# Substitutions in a nanobody directed at a YCII-related domain

The target was a YCII-related domain-containing protein from Actinomycetes.

Target sequence: MKYVLLFVDTEQFAADLEAMSPADRDRAFERVDAWMAEHAGVIRGGSKLQGPHTATTVRLDAPEPIVTDGPFVEGKEVVSGYLEVDVADLDEALRMVRGWPGCPVVEIRPLES

Starting nanobody, numbered sequentially along the chain: QVQLVESGGGLVQAGGSLRLSCAASGFISSMRVMAWYRQAPGKQRELVAAISNGGITTYADFVKGRFTISRGNAKNTVYLQMNSLSVEDTAVYYCATARNFWSVYYPPYWGQGTQVTVSS

A model of the two together, with the target as the first chain:
């Protein structure tokens, strides 16, 4: 079964990353790399996203498109990356995510296929 | 901008060994992962192995312990030691670099490749 993992940064997590020394930030990224390498057999693709200040939102429910800067939801939690994974079931996805060493929130969503 | 130059390909008999090398140059300070891909005729390009600056490695299932990825001392060179080669290993081998293991699925920089041909 295929799932998308949506990685969500909290405001505090983003602040903690900003406050890290370059060396501490490298160690944090190495832990993520180790998790990625451990699960490489089931990961099919993904990417880390730039910060929400780089987002552009387009609303198409008016006669002309409305374009605004920033993410579509002005909240404290923002999507910071995604992975597509191919695992046996949701229980396997949950076990995989339990070991995630990065941001504090991960949404697991099945692909419509 | 990053340039990648592969070398060490060639013709080898089945059961033999080759060592591929890749040298990266240009703006590579933010690139923490180097990887090898291969593409056989009529097939899609596939990951063979990847290694981080910290020495974390991953290998494709088809490698089965036959290949070893390593970095040079300066961390701008990557090697692929290929042992117990079979005809199915015949492909163009590409070096790639990326910021992290997230980016290894869509590496921004590729070499031009080196041909490996395994004869029976």
């Amino acid at each position: 079964m295929k799932y998308v993992l949506l990685f969500v940064d909290t405001e505090q997590f983003a602040a903690d990353l900003e406050a890290m020394s370059p060396a501490d930030r490298d160690r944090a990224f190495e832990r993520v790399d180790a998790w990625m390498a451990e699960h490489a057999g089931v990961i099919r693709g993904g990417s880390k996203l730039q910060g929400p200040h780089t987002a552009t939102t387009v609303r198409l429910d008016a006669p002309e498109p409305i374009v605004t800067d920033g993410p579509f939801v002005e909240g404290k939690e923002v999507v910071s990356g995604y992975l597509e994974v191919d695992v046996a079931d949701l229980d396997e996805a949950l076990r995989m995510v339990r070991g995630w060493p990065g941001c504090p929130v991960v949404e697991i969503r099945p692909l419509e296929s | 901008q990053v340039q990648l130059v592969e070398s060490g390909g060639g013709l080898v008999q089945a059961g033999g060994s080759l060592r591929l090398s890749c040298a990266a140059s240009g703006f590579i300070s933010s690139m923490r992962v180097m990887a090898w891909y291969r593409q056989a005729p009529g097939k899609q390009r596939e990951l063979v192995a990847a290694i981080s600056n910290g020495g974390i490695t991953t290998y494709a299932d088809f490698v089965k312990g036959r290949f070893t990825i390593s970095r040079g001392n300066a961390k701008n060179t990557v090697y692929l030691q290929m042992n117990s080669l079979s005809v199915e290993d015949t492909a163009v081998y590409y070096c790639a670099t990326a910021r992290n293991f997230w980016s290894v699925y869509y590496p921004p920089y590729w070499g031009q490749g080196t041909q490996v041909t395994v004869s029976s």

All structures and effects on binding were computed predictions, not measurements.

## Round 1

The binder's CDR3 received Trp102→Gln. The tryptophan had occupied a largely hydrophobic target pocket that included Phe7, Met36, Lys48, Leu83 and Trp100. With glutamine installed, the nanobody was predicted to be a roughly equivalent binder, and the starting design remained the baseline. Gln102 touched less of the pocket but formed a backbone-to-backbone hydrogen bond with target Ser47, which may have compensated.

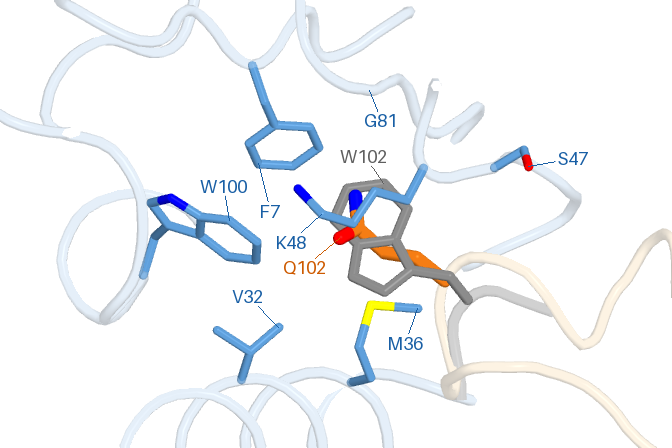
Trp102→Gln, with the old side chain gray, the new one orange, and target residues including Phe7, Met36 and Ser47 blue. Here and below, any dashes link polar atoms that lie close in one sampled model; a bond that most other predictions lack is treated as absent in the text.

## Round 2

Ser103→Gln and Tyr106→Asn were combined in CDR3, where the serine had no stable target contact and the tyrosine grazed target Gly46. Predicted affinity rose, and both entered the baseline. Neither new residue engaged the target steadily, so the benefit was possibly indirect: binder Phe101 now reached target Ala37, and binder Thr58 hydrogen-bonded to that alanine's backbone.

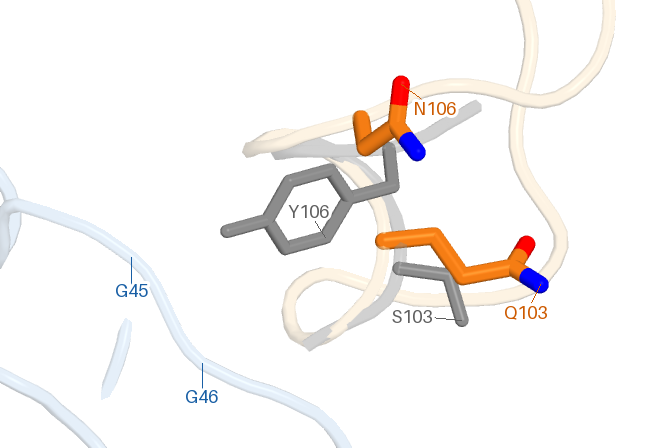
Ser103→Gln and Tyr106→Asn, with target Gly45 and Gly46.

## Round 3

Phe101→Asn and Tyr105→Val replaced two CDR3 aromatics. Phe101 had rested on the target's helical Asp33, Met36 and Ala37, and Tyr105 on its Ile43 and Gly45. Modelled engagement faded sharply, and the pair was discarded. No reliable binding geometry emerged, perhaps because too much nonpolar surface had been removed.

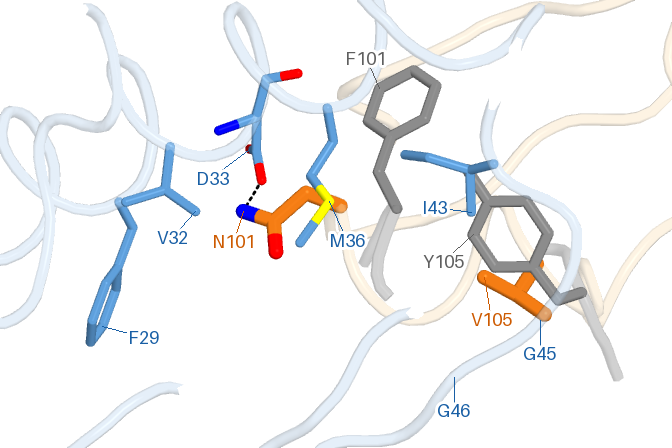
Phe101→Asn and Tyr105→Val, with target Asp33, Met36, Ile43 and Gly45.

## Round 4

Ile56→Thr altered a CDR2 contact with target Asp33 and Ala34, while Tyr105→Asp replaced the ring over target Ile43 and Gly45. The predicted result was an inferior binder. Binder Thr56, Ser52 and Gly54 all hydrogen-bonded to target Glu30, but Asp105 only brushed the target and binder Thr58 lost its hydrogen bond. The new polar contacts apparently could not offset the lost packing.

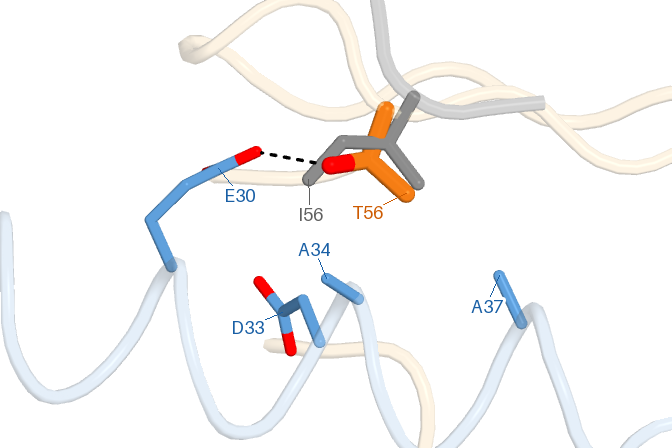
Ile56→Thr, with target Glu30, Asp33, Ala34 and Ala37.

## Round 5

Ile56→Arg and Trp102→Gly changed the residues lying against target Asp33 and Ala34 and in the pocket, respectively. Computed affinity fell steeply. The binder could not be placed with confidence; plausibly, glycine emptied the pocket and loosened CDR3, or arginine fitted the helix poorly.

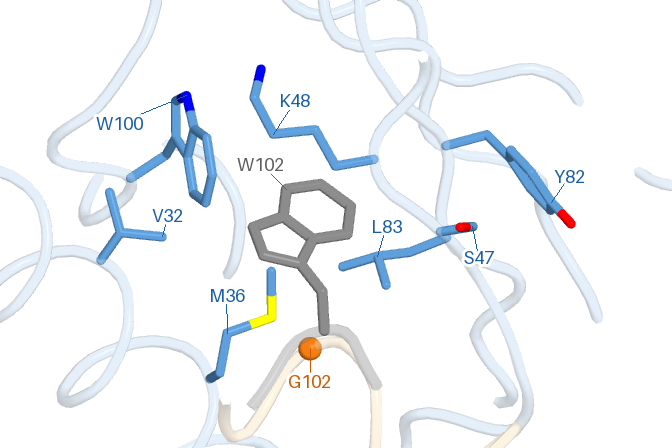
Trp102→Gly, with target Met36, Lys48, Leu83 and Trp100.

## Round 6

Phe101→Leu and Tyr105→Trp exchanged the side chains covering target Met36 and Ile43 and their neighbours. The variant's predicted engagement weakened. Trp105 additionally reached target Ala40, but binder Thr58 lost that contact and Leu101 missed target Ala37. The larger ring may merely have redistributed the packing.

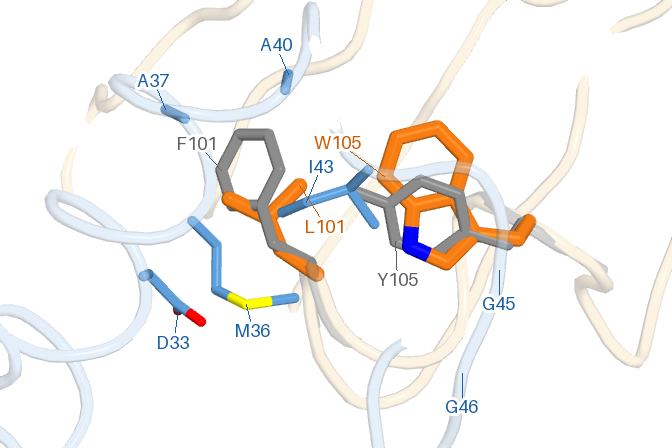
Phe101→Leu and Tyr105→Trp, with target Met36, Ala37, Ala40 and Ile43.

## Round 7

Thr58→Ala shortened a CDR2 residue that had touched target Ala37 and Ala40 and hydrogen-bonded to the Ala37 backbone. The nanobody proved a superior binder in the predictions and became the baseline. Ala58 retained only the packing against Ala37. A methyl group may suit this alanine-rich surface better than a branched side chain whose hydroxyl must shed water to bind.

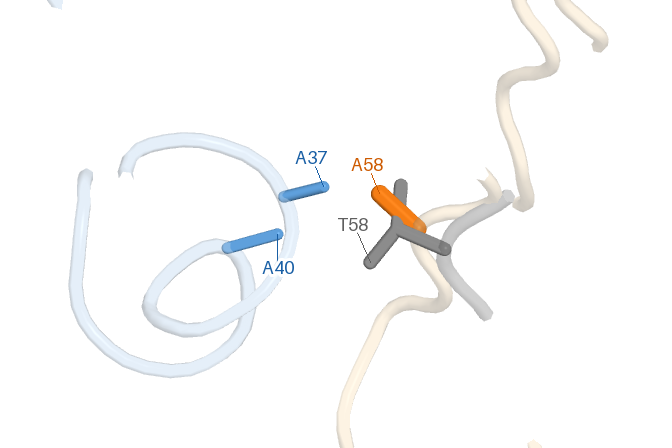
Thr58→Ala, with target Ala37 and Ala40.

## Round 8

Phe101→Leu and Trp102→Pro replaced adjacent rings, the first on the target helix with its backbone hydrogen-bonded to Asp33, the second in the pocket. Expected affinity dropped greatly. No dependable complex was obtained, possibly because proline, which restricts the backbone and lacks an amide hydrogen, distorted CDR3.

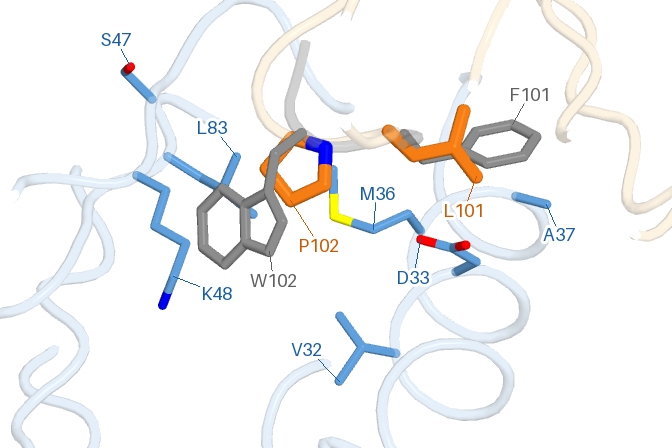
Phe101→Leu and Trp102→Pro, with target Asp33, Met36, Ser47 and Leu83.

## Round 9

In CDR3, Asn100→Lys replaced a residue that had skimmed target Asp33, and Trp102→Phe reduced the ring in the pocket. Modelled engagement diminished severely. Phe102 kept most pocket contacts, but Lys100 grazed target Lys48 and binder Phe101 lost its hydrogen bond to Asp33. Repulsion between the lysines or a looser pocket fit could have contributed.

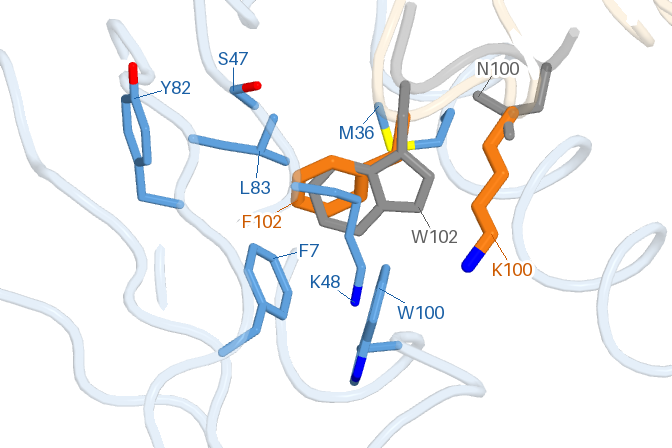
Asn100→Lys and Trp102→Phe, with target Phe7, Met36, Lys48 and Trp100.

## Round 10

Ile56→Trp enlarged the residue against target Asp33 and Ala34, and Tyr105→Val shrank the one against target Ile43 and Gly45. Together they gave a far poorer predicted binder. Val105 kept its partners and added target Arg44, whereas Trp56 touched only Ala34 and binder Phe101 again lost its hydrogen bond. The bulky indole may have disturbed the fit along the helix.

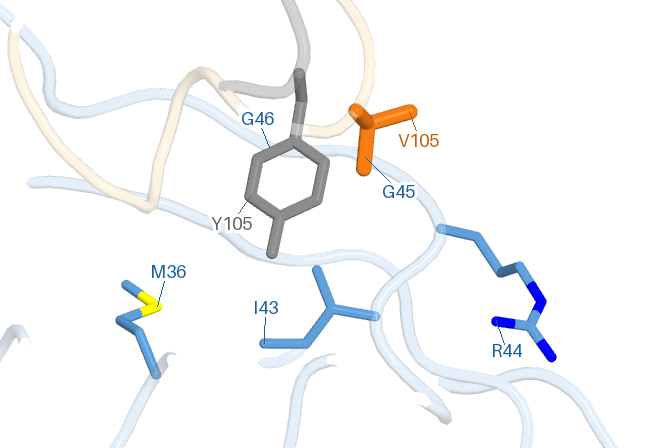
Tyr105→Val, with target Ile43, Arg44 and Gly45.

## Round 11

Ala58→Ile, at the contact with target Ala37, was paired with Trp102→Tyr in the pocket. Predicted affinity fell a long way. Ile58 added target Ala40, but Tyr102 missed target Phe7, Gly81 and Trp100, and binder Phe101 left Ala37. Crowding at the helix and a hydroxyl in a nonpolar pocket were both plausible causes.

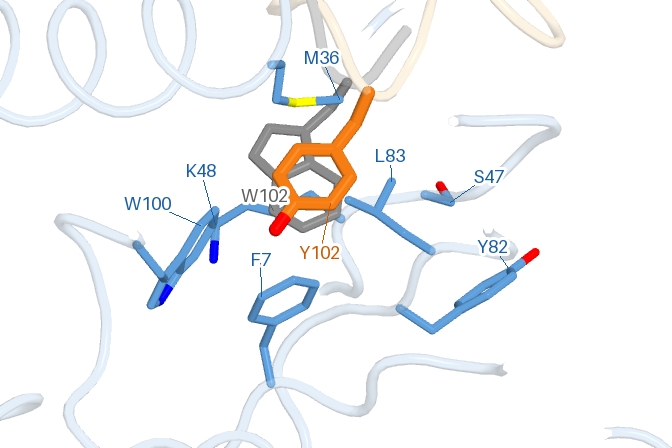
Trp102→Tyr, with target Phe7, Met36, Leu83 and Trp100.

## Round 12

Trp102→Phe and Tyr105→Ser trimmed both the pocket residue and the one covering target Ile43 and Gly45. Computed engagement waned drastically. The binder's placement was uncertain, so no contacts could explain the result, although both substitutions removed aromatic surface.

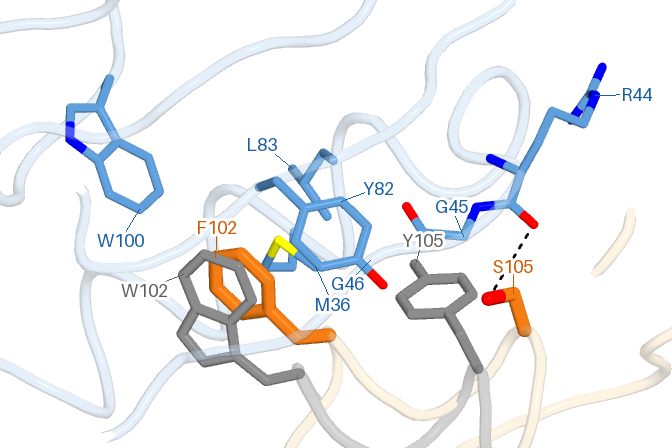
Trp102→Phe and Tyr105→Ser, with target Met36, Gly45, Leu83 and Trp100.

## Round 13

Arg32→Asn in CDR1 and Gly54→Ser in CDR2 changed residues with no persistent target contact in the baseline. With these installed, the nanobody was predicted to bind better, and both were carried forward. Asn32 remained unengaged, while Ser54 hydrogen-bonded to target Glu30. Offering that carboxylate a donor without sacrificing packing probably helped, although neither substitution was tested alone.

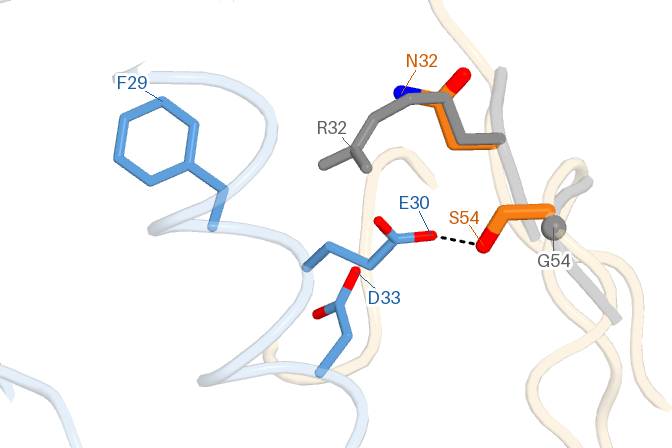
Arg32→Asn and Gly54→Ser, with target Phe29, Glu30 and Asp33.

## Round 14

Ser52→Thr added a methyl group to a CDR2 residue that had no regular partner on the target. Predicted affinity stayed about where it was, and the baseline kept serine. Thr52 lightly touched target Asp33 while binder Ile56 lost contact with it, apparently an even exchange.

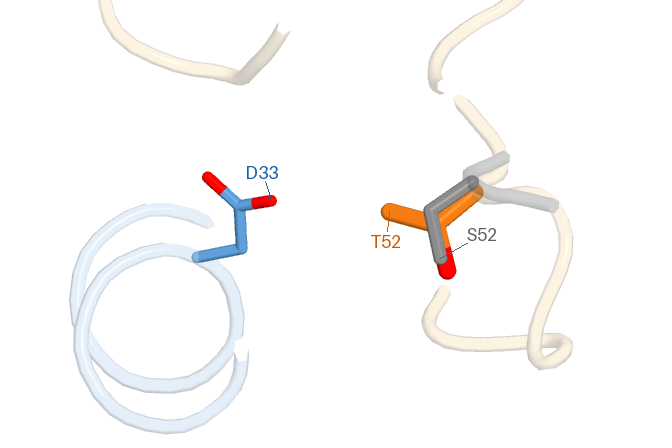
Ser52→Thr, with target Asp33.

## Round 15

Phe101→Leu alone replaced the ring on target Asp33, Met36 and Ala37. The variant's modelled engagement declined. Leu101 preserved those contacts and the backbone hydrogen bond, and binder Trp102 even gained a bond to the target's Ser47 backbone. The contacts therefore did not explain the loss; a flat ring may simply cover the helix better.

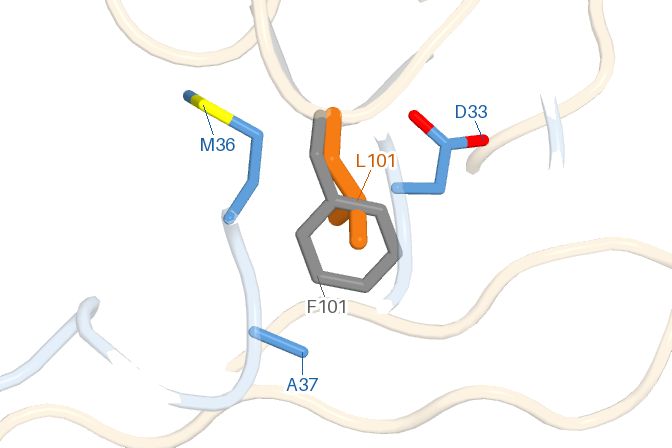
Phe101→Leu, with target Asp33, Met36 and Ala37.

## Round 16

Ala58→Thr restored the original residue where alanine had touched target Ala37. The reversion yielded an inferior predicted binder. Thr58 recovered its hydrogen bond and its contact with target Ala40, suggesting, as in round 7, that these were worth less than a small side chain.

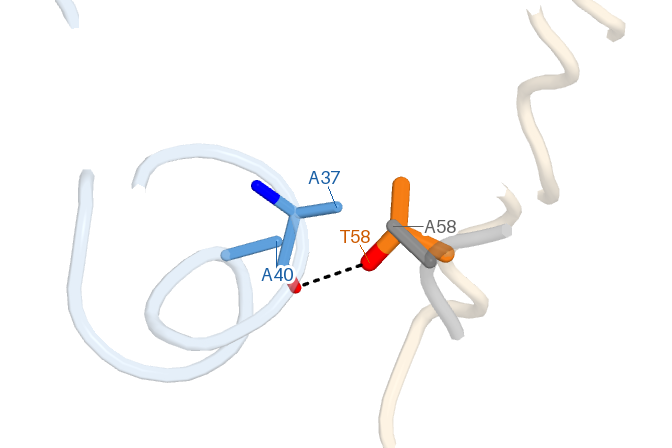
Ala58→Thr, with target Ala37 and Ala40.

## Round 17

Ile56→Thr and Tyr105→Asp recurred on the current baseline, where the isoleucine met target Glu30, Asp33 and Ala34 and the tyrosine met target Ile43 and Gly45. Computed affinity plunged. This time no trustworthy arrangement was found. A short, charged aspartate was probably ill suited to the nonpolar patch, though threonine may have shared responsibility.

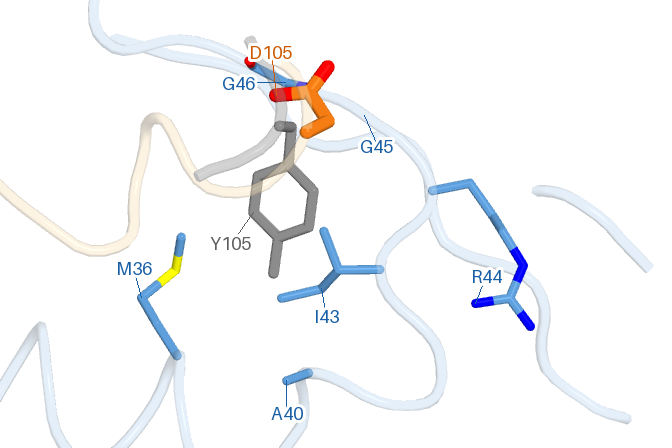
Tyr105→Asp, with target Ile43, Arg44 and Gly45.

## Round 18

Ala58→Trp put an indole in place of the methyl group against target Ala37. Predicted engagement weakened greatly. Trp58 touched target Ala37 and Ala40, but binder Ser54 lost its bond to target Glu30 and binder Phe101 parted from Ala37. The ring likely acted as a wedge between binder and helix.

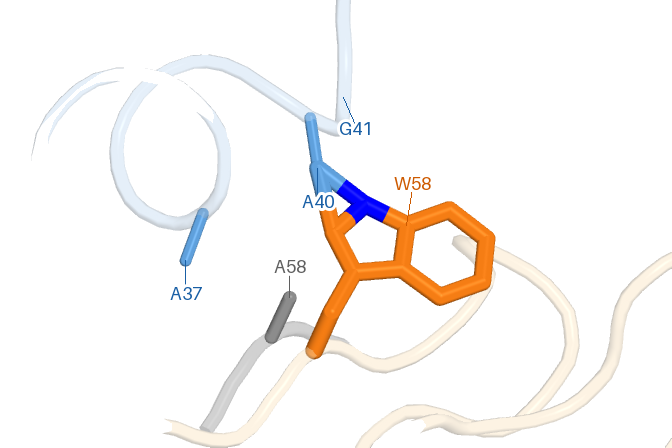
Ala58→Trp, with target Ala37, Ala40 and Gly41.

## Round 19

Ala58→Leu and Asn100→Phe enlarged residues that had, respectively, rested on target Ala37 and brushed target Asp33. The outcome was a poorer binder in the predictions. Leu58 moved to target Ala40, Phe100 reached target Phe29 and Lys48, and binder Asn32 hydrogen-bonded to Asp33 as binder Phe101 ceased to. The added contacts may have come at the expense of the existing fit.

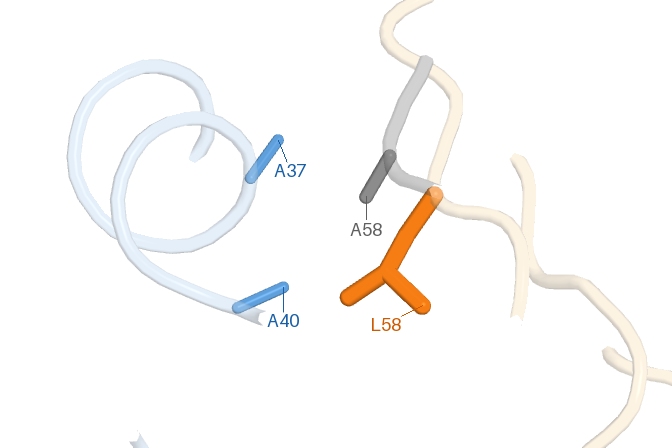
Ala58→Leu, with target Ala37 and Ala40.

## The final design and the target's preferences

The best design was the baseline set in round 13, carrying Arg32→Asn, Gly54→Ser, Thr58→Ala, Ser103→Gln and Tyr106→Asn. It was predicted to bind far better than the starting nanobody, through a confidently modelled interface.

Final sequence: QVQLVESGGGLVQAGGSLRLSCAASGFISSMNVMAWYRQAPGKQRELVAAISNSGITAYADFVKGRFTISRGNAKNTVYLQMNSLSVEDTAVYYCATARNFWQVYNPPYWGQGTQVTVSS

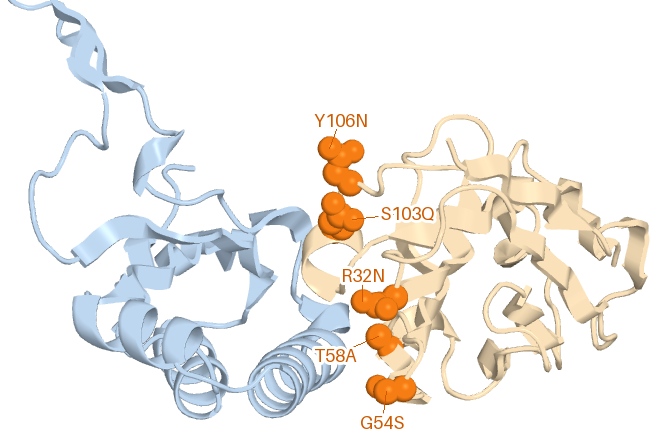
The final complex, with the target pale blue, the binder pale orange and the side chains that differ from the start as orange spheres.

The predictions favored an aromatic CDR3 core: Phe101 on target Asp33, Met36 and Ala37, Trp102 in the pocket containing target Phe7, Leu83 and Trp100, and Tyr105 over target Ile43 and Gly45. Phenylalanine outperformed leucine in a direct comparison. The evidence at 102 and 105 was less direct, since glutamine roughly matched Trp102 in the starting design and every other replacement at either position lost as part of a pair.

Along the target helix, the predictions favored compact CDR2 residues: a small hydrogen-bond donor at 54 facing target Glu30, isoleucine at 56 against target Asp33 and Ala34, and alanine at 58 against target Ala37. Framework Asp61 also touched target Gly41 but was never varied, and neutral polar residues were well accommodated at binder positions 32, 103 and 106. The predictions disfavored bulk at 58, replacing two core aromatics at once, and giving up nonpolar packing in exchange for hydrogen bonds.